# Mutating an antibody Fv against aminoglycoside N(6')-acetyltransferase type 1

The target was aminoglycoside N(6')-acetyltransferase type 1: MTTIRPIAPTDRAEWLRMRLALWPGEADAHKPDIDLFFAGENALLEQIWVAEEGDGENLVGFIELALRPYAEGCEASPVPFIEGWYVDEAHRQRGVGAQLVAAAEHWAREAGYQEMGSDTESFNALSITAHQALGFEVVEEITCFRKAL

The starting Fv, numbered sequentially along each chain: VH: EVQLQESGPSLVKPSQTLSLTCSVTGDSITRLPRSWIRKFPGNKLEYMGYIAHNGDTYYHPSLKSRISITRDTSKNQYYLQLNSVTTEDTATYYCARFGLKYWGQGTSVTVSS VL: DIVLTQSPATLSVTPGDSVSLSCRASQSVNIYLHWYQQKSHESPRLLIKYTSTLESGIPSRFSGSGSGTDFTLSINSVETEDFGMYFCQQSYEKPLTFGGGTKLEIK

The predicted pose of the binder on its target:
């Protein structure tokens, strides 16, 4: 049985594990965002929901919802935006990912928003399909440039 | 550090308009909805409505014809107006932020002739 | 409107007792049920959000359980500062509604 709930401070280690699975890299690169969120000082992240399996010790997914000042293809400012959406590979059934998005959507509707944004890499066909299955539309494609100085 | 505080009259005569101000510090009123809630004698709580990030409002259906919630973003304040009050509007009025974690201290309003 | 019925209306206990307060919704509210404490002359204080998630700064003797239409707030070993009013509130759909409250008082 999977339960969707807000993240709690006791979830710190599991949240870090899942963040690293979603965005590979050094653990120290993620810790400032996590620390600021639990301190109530994260300027971007507004709500984080987790998917809990069984009696609450095992997390199998998360969703991070932000209030971005703007997003391409969206009309609201600020706009609720999915910054991260992850389910453990062994638990990737259509139900868990949808339940996480449903919690974020409910929060956004209760807060008076009429749209929600998200993004993914253009090569990520699985993510695009998963978003569209939940009613998202592709509204913008962007090319990002970087110049090292 | 988020703080909300109600202000306004404690006594209003029947048929008049009740006007209250919520002053907010430590948070911008344009990020999340700002609510008004009242508690009647006898401990009954009523969610009256909110003003959202874009200025859109939601009102409890029973109050829709009499209530107005507005804001002044430059002062970081939002306001309640309740028209045509009766003694049944006697209550403690609270302002609160969406999620209802942060509440003002409440202001007691009596409607009496 | 979703009606929340709290029982009992009054609960008289001795400090150290463990208690459970009931909230029943007239239709399913999923997980969107929250619990508040209000002491005399104070504003409501959020205790439990989303059925079972303890709000920051709330003692661990408070816990919440349930789903759908039946919800419980539990206080393990009541302390003297716990006496006061307790309200449930649903955020599943508008209008947002509160229960009628349970008064927890010293026996």
């Amino acid at each position: 049985m999977t339960t969707i709930r807000p993240i709690a401070p006791t979830d710190r280690a599991e949240w870090l594990r899942m963040r690293l699975a979603l965005w590979p890299g050094e653990a120290d690169a993620h810790k400032p965002d996590i620390d600021l969120f639990f301190a109530g000082e994260n300027a971007l992240l507004e709500q984080i929901w987790v998917a809990e399996e069984g009696d609450g010790e095992n997390l199998v997914g998360f969703i991070e919802l932000a209030l971005r000042p703007y997003a391409e293809g969206c009309e609201a400012s600020p706009v609720p935006f999915i910054e991260g959406w992850y389910v453990d590979e062994a638990h990737r059934q259509r139900g868990v990912g949808a339940q996480l998005v449903a919690a974020a959507e409910h929060w956004a509707r209760e807060a008076g928003y009429q749209e929600m944004g998200s993004d993914t890499e253009s090569f990520n066909a699985l993510s695009i399909t998963a978003h569209q299955a939940l009613g998202f539309e592709v509204v913008e494609e962007i090319t990002c440039f970087r110049k090292a100085l | 550090e988020v703080q909300l505080q109600e202000s306004g009259p404690s006594l209003v005569k029947p048929s008049q308009t009740l006007s209250l101000t919520c002053s907010v510090t430590g948070d911008s009123i344009t990020r999340l909805p700002r609510s008004w809630i009242r508690k009647f004698p006898g401990n009954k709580l009523e969610y009256m409505g909110y003003i959202a990030h874009n200025g859109d409002t939601y009102y409890h259906p029973s109050l829709k014809s009499r209530i107005s919630i507005t804001r002044d973003t430059s002062k970081n304040q939002y306001y309640l107006q309740l028209n045509s009050v009766t003694t049944e509007d006697t209550a403690t009025y609270y302002c609160a932020r969406f999620g209802l974690k942060y509440w003002g201290q409440g202001t007691s309003v009596t409607v009496s002739s | 409107d979703i009606v929340l019925t709290q029982s009992p209306a009054t609960l008289s206990v001795t400090p150290g007792d463990s208690v459970s307060l009931s909230c029943r919704a007239s239709q399913s509210v999923n997980i969107y049920l929250h619990w508040y404490q209000q002491k005399s002359h104070e504003s409501p204080r959020l205790l439990i959000k989303y059925t079972s998630t303890l709000e920051s700064g709330i003692p661990s003797r408070f816990s919440g359980s349930g789903s759908g239409t039946d919800f419980t707030l539990s206080i393990n070993s009541v302390e003297t500062e716990d006496f006061g009013m307790y309200f449930c509130q649903q955020s599943y759909e508008k209008p947002l509604t509160f229960g009628g409250g349970t008064k927890l008082e010293i026996k």

Every structure and effect on binding described here came from computation rather than experiment.

## Light CDR3 and the surrounding loops

The first candidate was light Y92E, at a tyrosine whose backbone hydrogen-bonded to target His106. For this binder, the mutation was predicted to help binding, and it entered the baseline. Glu92 kept the same bond, which needs no particular side chain, so the contacts did not explain the gain.

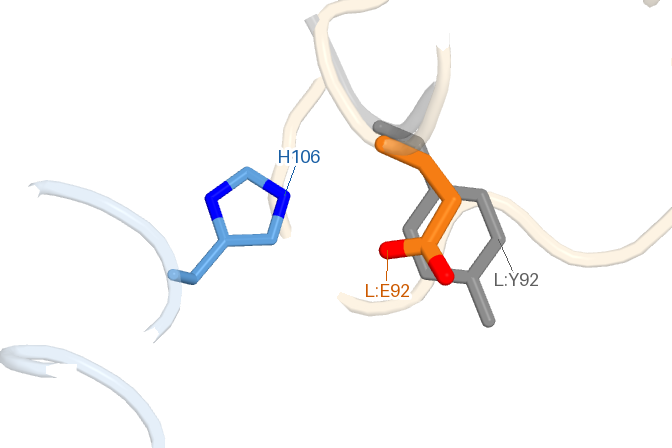
Light Y92E beside target His106, with the old side chain gray, the new one orange and the target blue. Each close-up shows one of several predicted models, with close polar atoms joined by dashes; only those that persist from model to model count as bonds in the text.

Next came heavy Y50N and F98L with light I31Y and E92P. Heavy Tyr50 had grazed target Glu110 and Gly112, while heavy Phe98 lay against target Trp107, Glu110 and Ala111. Light Ile31 had just reached target Ile4 and Trp49, and light Glu92 held the backbone bond. In the model, the set seemed highly unfavorable to binding. No reliable pose emerged. Leucine may have covered less of the helix, and proline has no backbone NH to donate, but neither was tested alone.

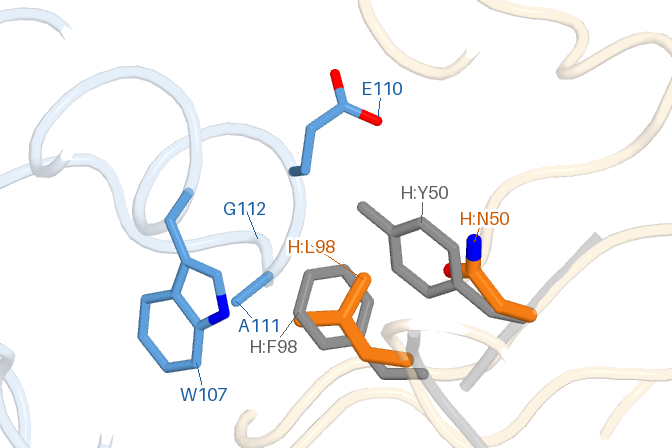
Heavy F98L and Y50N with target Trp107, Glu110, Ala111 and Gly112.

Heavy Y50S was then combined with light Y50E, T53H and S91L. Light Tyr50 had rested on target Pro6 and Trp49, light Thr53 on Pro6, and light Ser91 had hydrogen-bonded to target His106 and Glu110. With these mutations, the complex was expected to be far less stable. The Fv could not be placed with confidence. Plausibly, glutamate suited the nonpolar patch poorly, and leucine could not replace the serine hydroxyl.

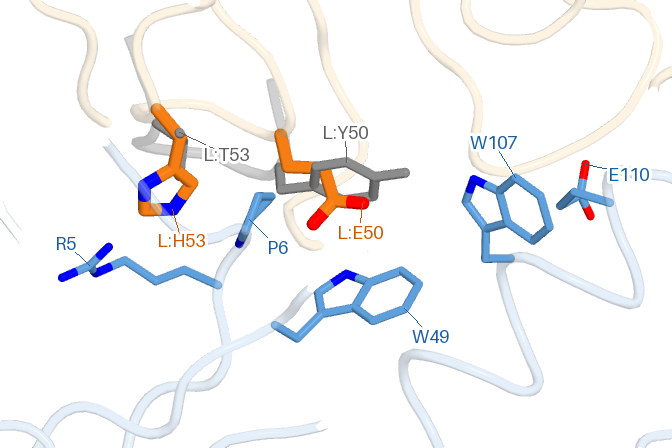
Light Y50E and T53H near target Pro6, Trp49, Trp107 and Glu110.

Another candidate joined heavy Y50A to light I31M, T53S and L96Y. Light Leu96 had only brushed target Glu110, and of the four old residues, only light Thr53 had a firm contact, with target Pro6. Against the baseline, the computed outcome was positive for binding, and all four were kept.

Light Met31 settled against target Ile4 and Trp49, and light Ser53 stayed on Pro6. Light Tyr96 hydrogen-bonded to target Glu110, and light Lys94 gained a bond to that residue's backbone. Heavy Ala50 made no lasting contact, so the tyrosine there appeared dispensable. Methionine's reach and the new hydroxyl were both plausible contributors.

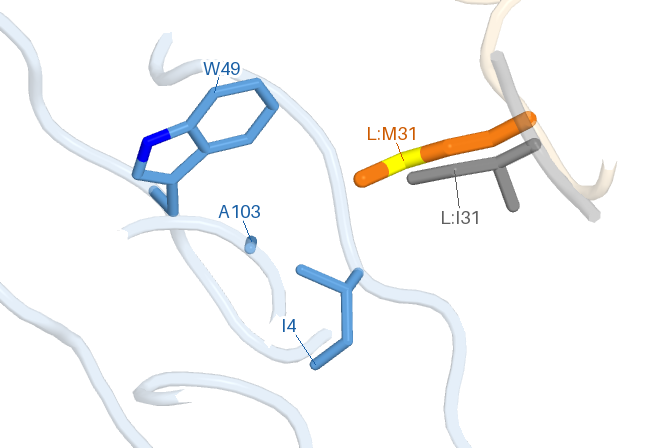
Light I31M with target Ile4, Trp49 and Ala103.

## The heavy loops around target Ala111 to Tyr113

Heavy P33A replaced a proline that sat against target Ala111. The model suggested that it hindered recognition of the target. Ala33 kept the packing and added a backbone-to-backbone hydrogen bond with Ala111, while heavy Ala52 met target Gly112. However, light Glu92 lost its bond to target His106, and light Lys94 and Tyr96 lost theirs to Glu110. The freed backbone NH may have shifted the Fv at the light chain's expense.

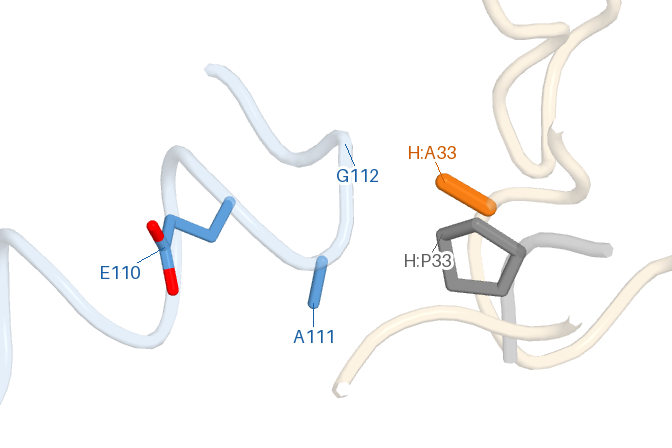
Heavy P33A with target Glu110, Ala111 and Gly112.

Heavy H53F changed a histidine that leaned on target Tyr113. This variant was predicted to preserve affinity, and the baseline kept histidine. Phe53 touched target Ala76 as well as Tyr113, suggesting that either ring could serve and that the extra contact was worth little.

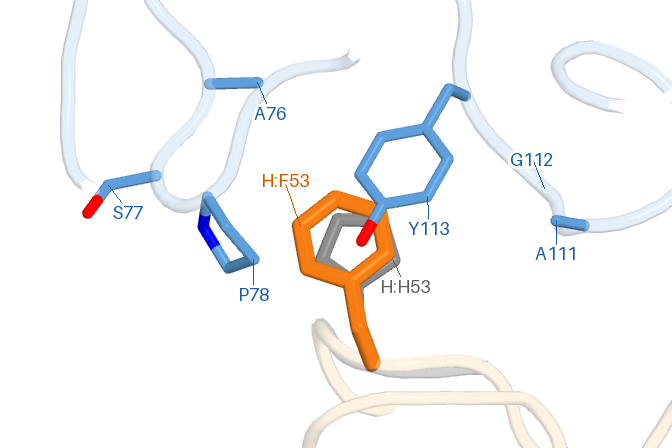
Heavy H53F near target Ala76, Pro78 and Tyr113.

Heavy P33A returned with light N30F and Y96R. The proline had contacted target Ala111, light Tyr96 had bonded to target Glu110, and light Asn30 had no regular partner. For this binder, the trio was predicted to hinder binding severely. Light Arg96 formed a salt bridge with Glu110 and bonded to its backbone, but light Phe30 found no partner and heavy Ala33 scarcely reached Ala111. Heavy Ala52 again met target Gly112, and the light Glu92 and Lys94 bonds again disappeared. An attractive charge pair apparently could not offset a poorer overall fit.

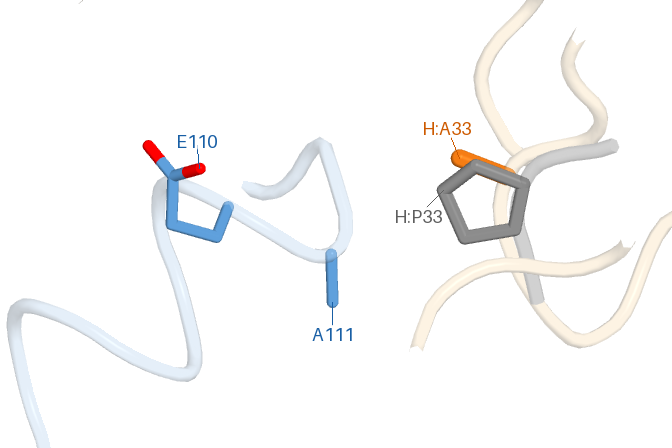
Heavy P33A with target Glu110 and Ala111.

Four rings were exchanged in heavy H53L and F98L with light Y32R and Y96N. Heavy His53 had touched target Tyr113, and heavy Phe98 the patch around Trp107. Light Tyr32 had lain against target His106, and light Tyr96 had bonded to Glu110. Modelled in the baseline, these mutations seemed strongly unfavorable to binding. There was no trustworthy pose to inspect, though losing so much flat packing surface was a likely cause.

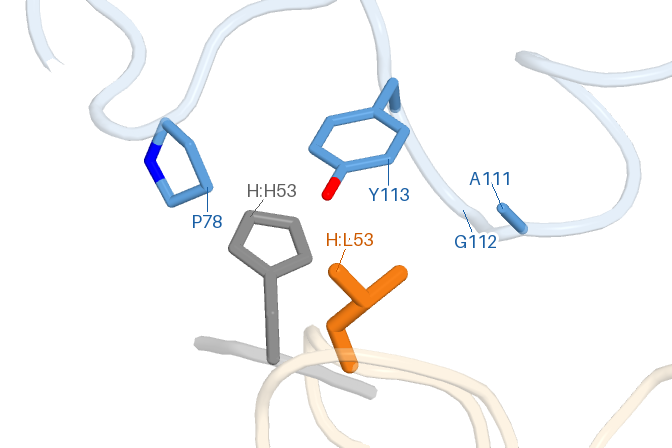
Heavy H53L with target Pro78, Ala111, Gly112 and Tyr113.

The next candidate combined heavy P33A, A52S and G99P. Heavy Pro33 had pressed on target Ala111, Ala52 had skimmed it, and Gly99 had no consistent contact. With all three in place, the complex was expected to be more stable, and this became the baseline.

Heavy Ala33 made its backbone bond with target Ala111, while heavy Ser52 packed against target Gly112 and hydrogen-bonded to its backbone. Heavy Arg31 and Leu32 gained contact with target Leu67. Light Lys94 and Tyr96 lost their bonds to target Glu110, but light Tyr50 gained one, and light Glu92 held on to His106. Heavy Pro99 had no steady partner and may have stiffened its loop. Since P33A alone had fared worse, the difference lay with A52S, G99P or both.

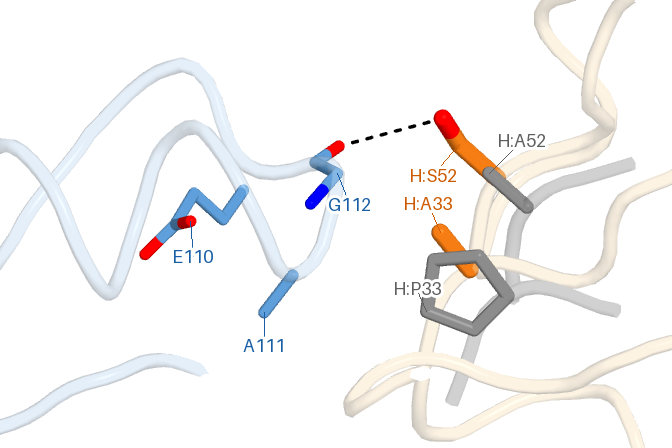
Heavy P33A and A52S with target Glu110, Ala111 and Gly112.

## Both CDR1 loops and their neighbors

Heavy A33S and S52T were tried with light Y32A and Y50F. The old heavy residues had bonded to the backbone of target Ala111 and Gly112. Light Tyr32 had covered target His106, and light Tyr50 had spanned target Pro6, Trp49 and Glu110. The computed outcome against the baseline was sharply negative, with no dependable pose. Phenylalanine lacks the hydroxyl for bonding to Glu110, alanine leaves little to cover His106, and the larger heavy residues may have crowded the target backbone.

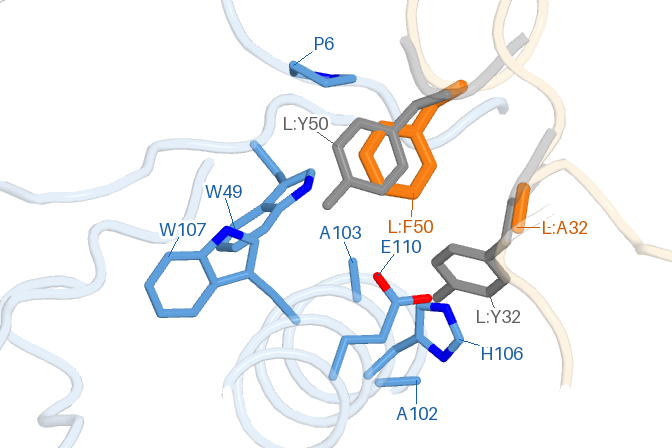
Light Y50F and Y32A near target Pro6, Trp49, His106 and Glu110.

Light N30S altered an asparagine with no stable target contact. The model suggested that it did not appreciably affect recognition, and it was not kept. Ser30 was equally unengaged, although light Ser91 gained packing against target Glu110. Position 30 probably lay outside the working interface.

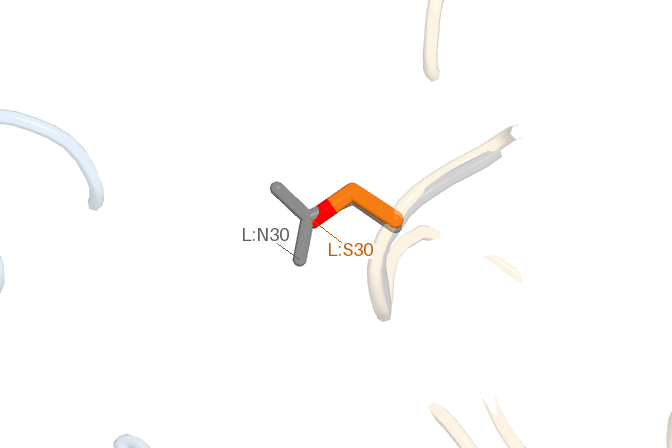
Light N30S, with no target residue near enough to draw.

Light N30S was then grouped with light E93Q and K94R, all at residues without a persistent target partner. The variant was predicted to be affinity-preserving, and the baseline stood. Light Ser91 again packed against target Glu110. Of the new residues, only Arg94 approached the target, grazing Arg109 and Glu110, probably too lightly to matter.

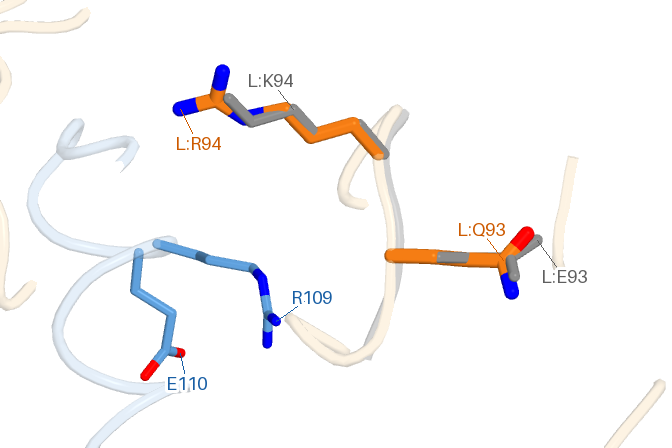
Light K94R and E93Q with target Arg109 and Glu110.

Another candidate carried heavy T30Q, L32K and A33G with light H34G. Heavy Leu32 had nestled against target Leu67 and Trp107, and heavy Ala33 against Ala111. Heavy Thr30 had lightly touched target Pro78 and Tyr113, as light His34 had Glu110. For this binder, the combination was predicted to hinder binding greatly. No convincing pose was found. Putting a charge on a hydrophobic patch may have been costly, and two glycines could have loosened the loops.

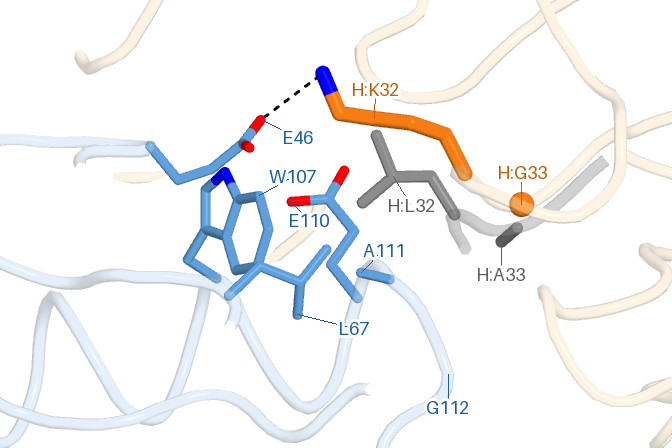
Heavy L32K and A33G near target Glu46, Leu67, Trp107 and Ala111.

Light Y32S changed only the tyrosine lying against target His106. Placed in the baseline, it seemed very unfavorable to predicted binding. Ser32 hardly reached His106, and light Met31 lost its packing on target Trp49. The ring probably both covered the histidine and helped position its neighbor, consistent with the poor showing of the candidates carrying arginine or alanine here.

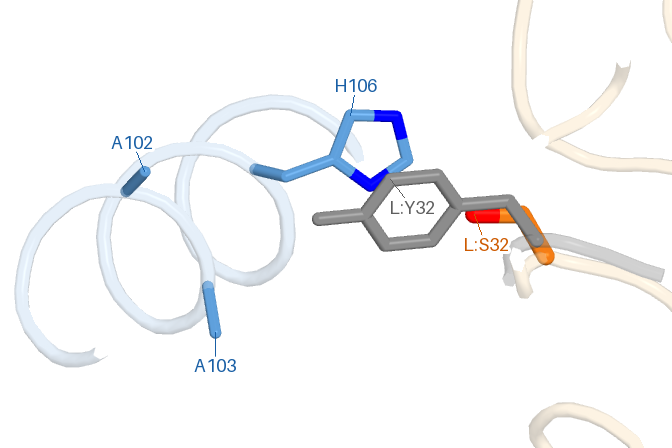
Light Y32S with target Ala102, Ala103 and His106.

## The whole interface

The best design carried heavy P33A, Y50A, A52S and G99P with light I31M, T53S, Y92E and L96Y. It was predicted to bind far better than the start, with a confidently modelled interface.

Its sequence was: VH: EVQLQESGPSLVKPSQTLSLTCSVTGDSITRLARSWIRKFPGNKLEYMGAISHNGDTYYHPSLKSRISITRDTSKNQYYLQLNSVTTEDTATYYCARFPLKYWGQGTSVTVSS VL: DIVLTQSPATLSVTPGDSVSLSCRASQSVNMYLHWYQQKSHESPRLLIKYTSSLESGIPSRFSGSGSGTDFTLSINSVETEDFGMYFCQQSEEKPYTFGGGTKLEIK

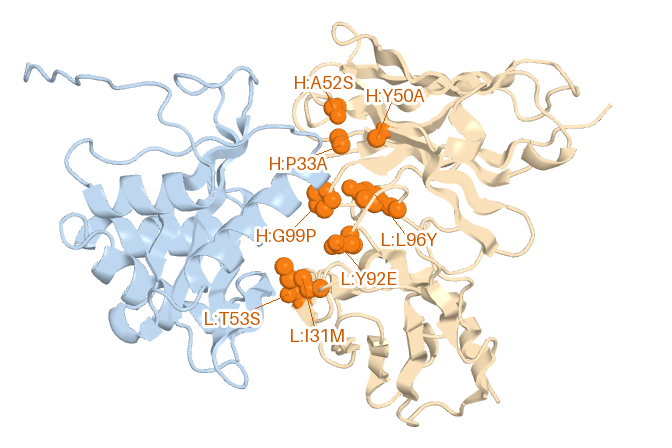
The final complex, with the target pale blue, the binder pale orange and side chains that differ from the start as orange spheres.

The predictions favored aromatic cover for the target helix bearing His106 to Ala111. Light Tyr32 on His106 had the clearest support, while heavy Phe98 on Trp107, Glu110 and Ala111 was only changed in combinations. Hydroxyls at light Tyr50 and Ser91 suited target Glu110, and the backbones of light 91 and 92 held His106. Light Met31, Tyr50 and Ser53 covered the nonpolar patch of target Ile4, Pro6 and Trp49.

On the heavy side, the favored design paired Arg31 with target Glu46, hydrophobic Leu32 with target Leu67 and Trp107, and a ring at 53 with target Tyr113. Small heavy Ala33 and Ser52 bonded to the target backbone at Ala111 and Gly112, and were favored as a set with heavy Pro99.

The predictions argued against shrinking light Tyr32 or making heavy P33A alone. With less certainty, they disfavored charges on the nonpolar patches and removing several rings at once. The mild changes at light 30, 93 and 94 offered little, and a new hydrogen bond or salt bridge appeared worthwhile only when both chains stayed well seated.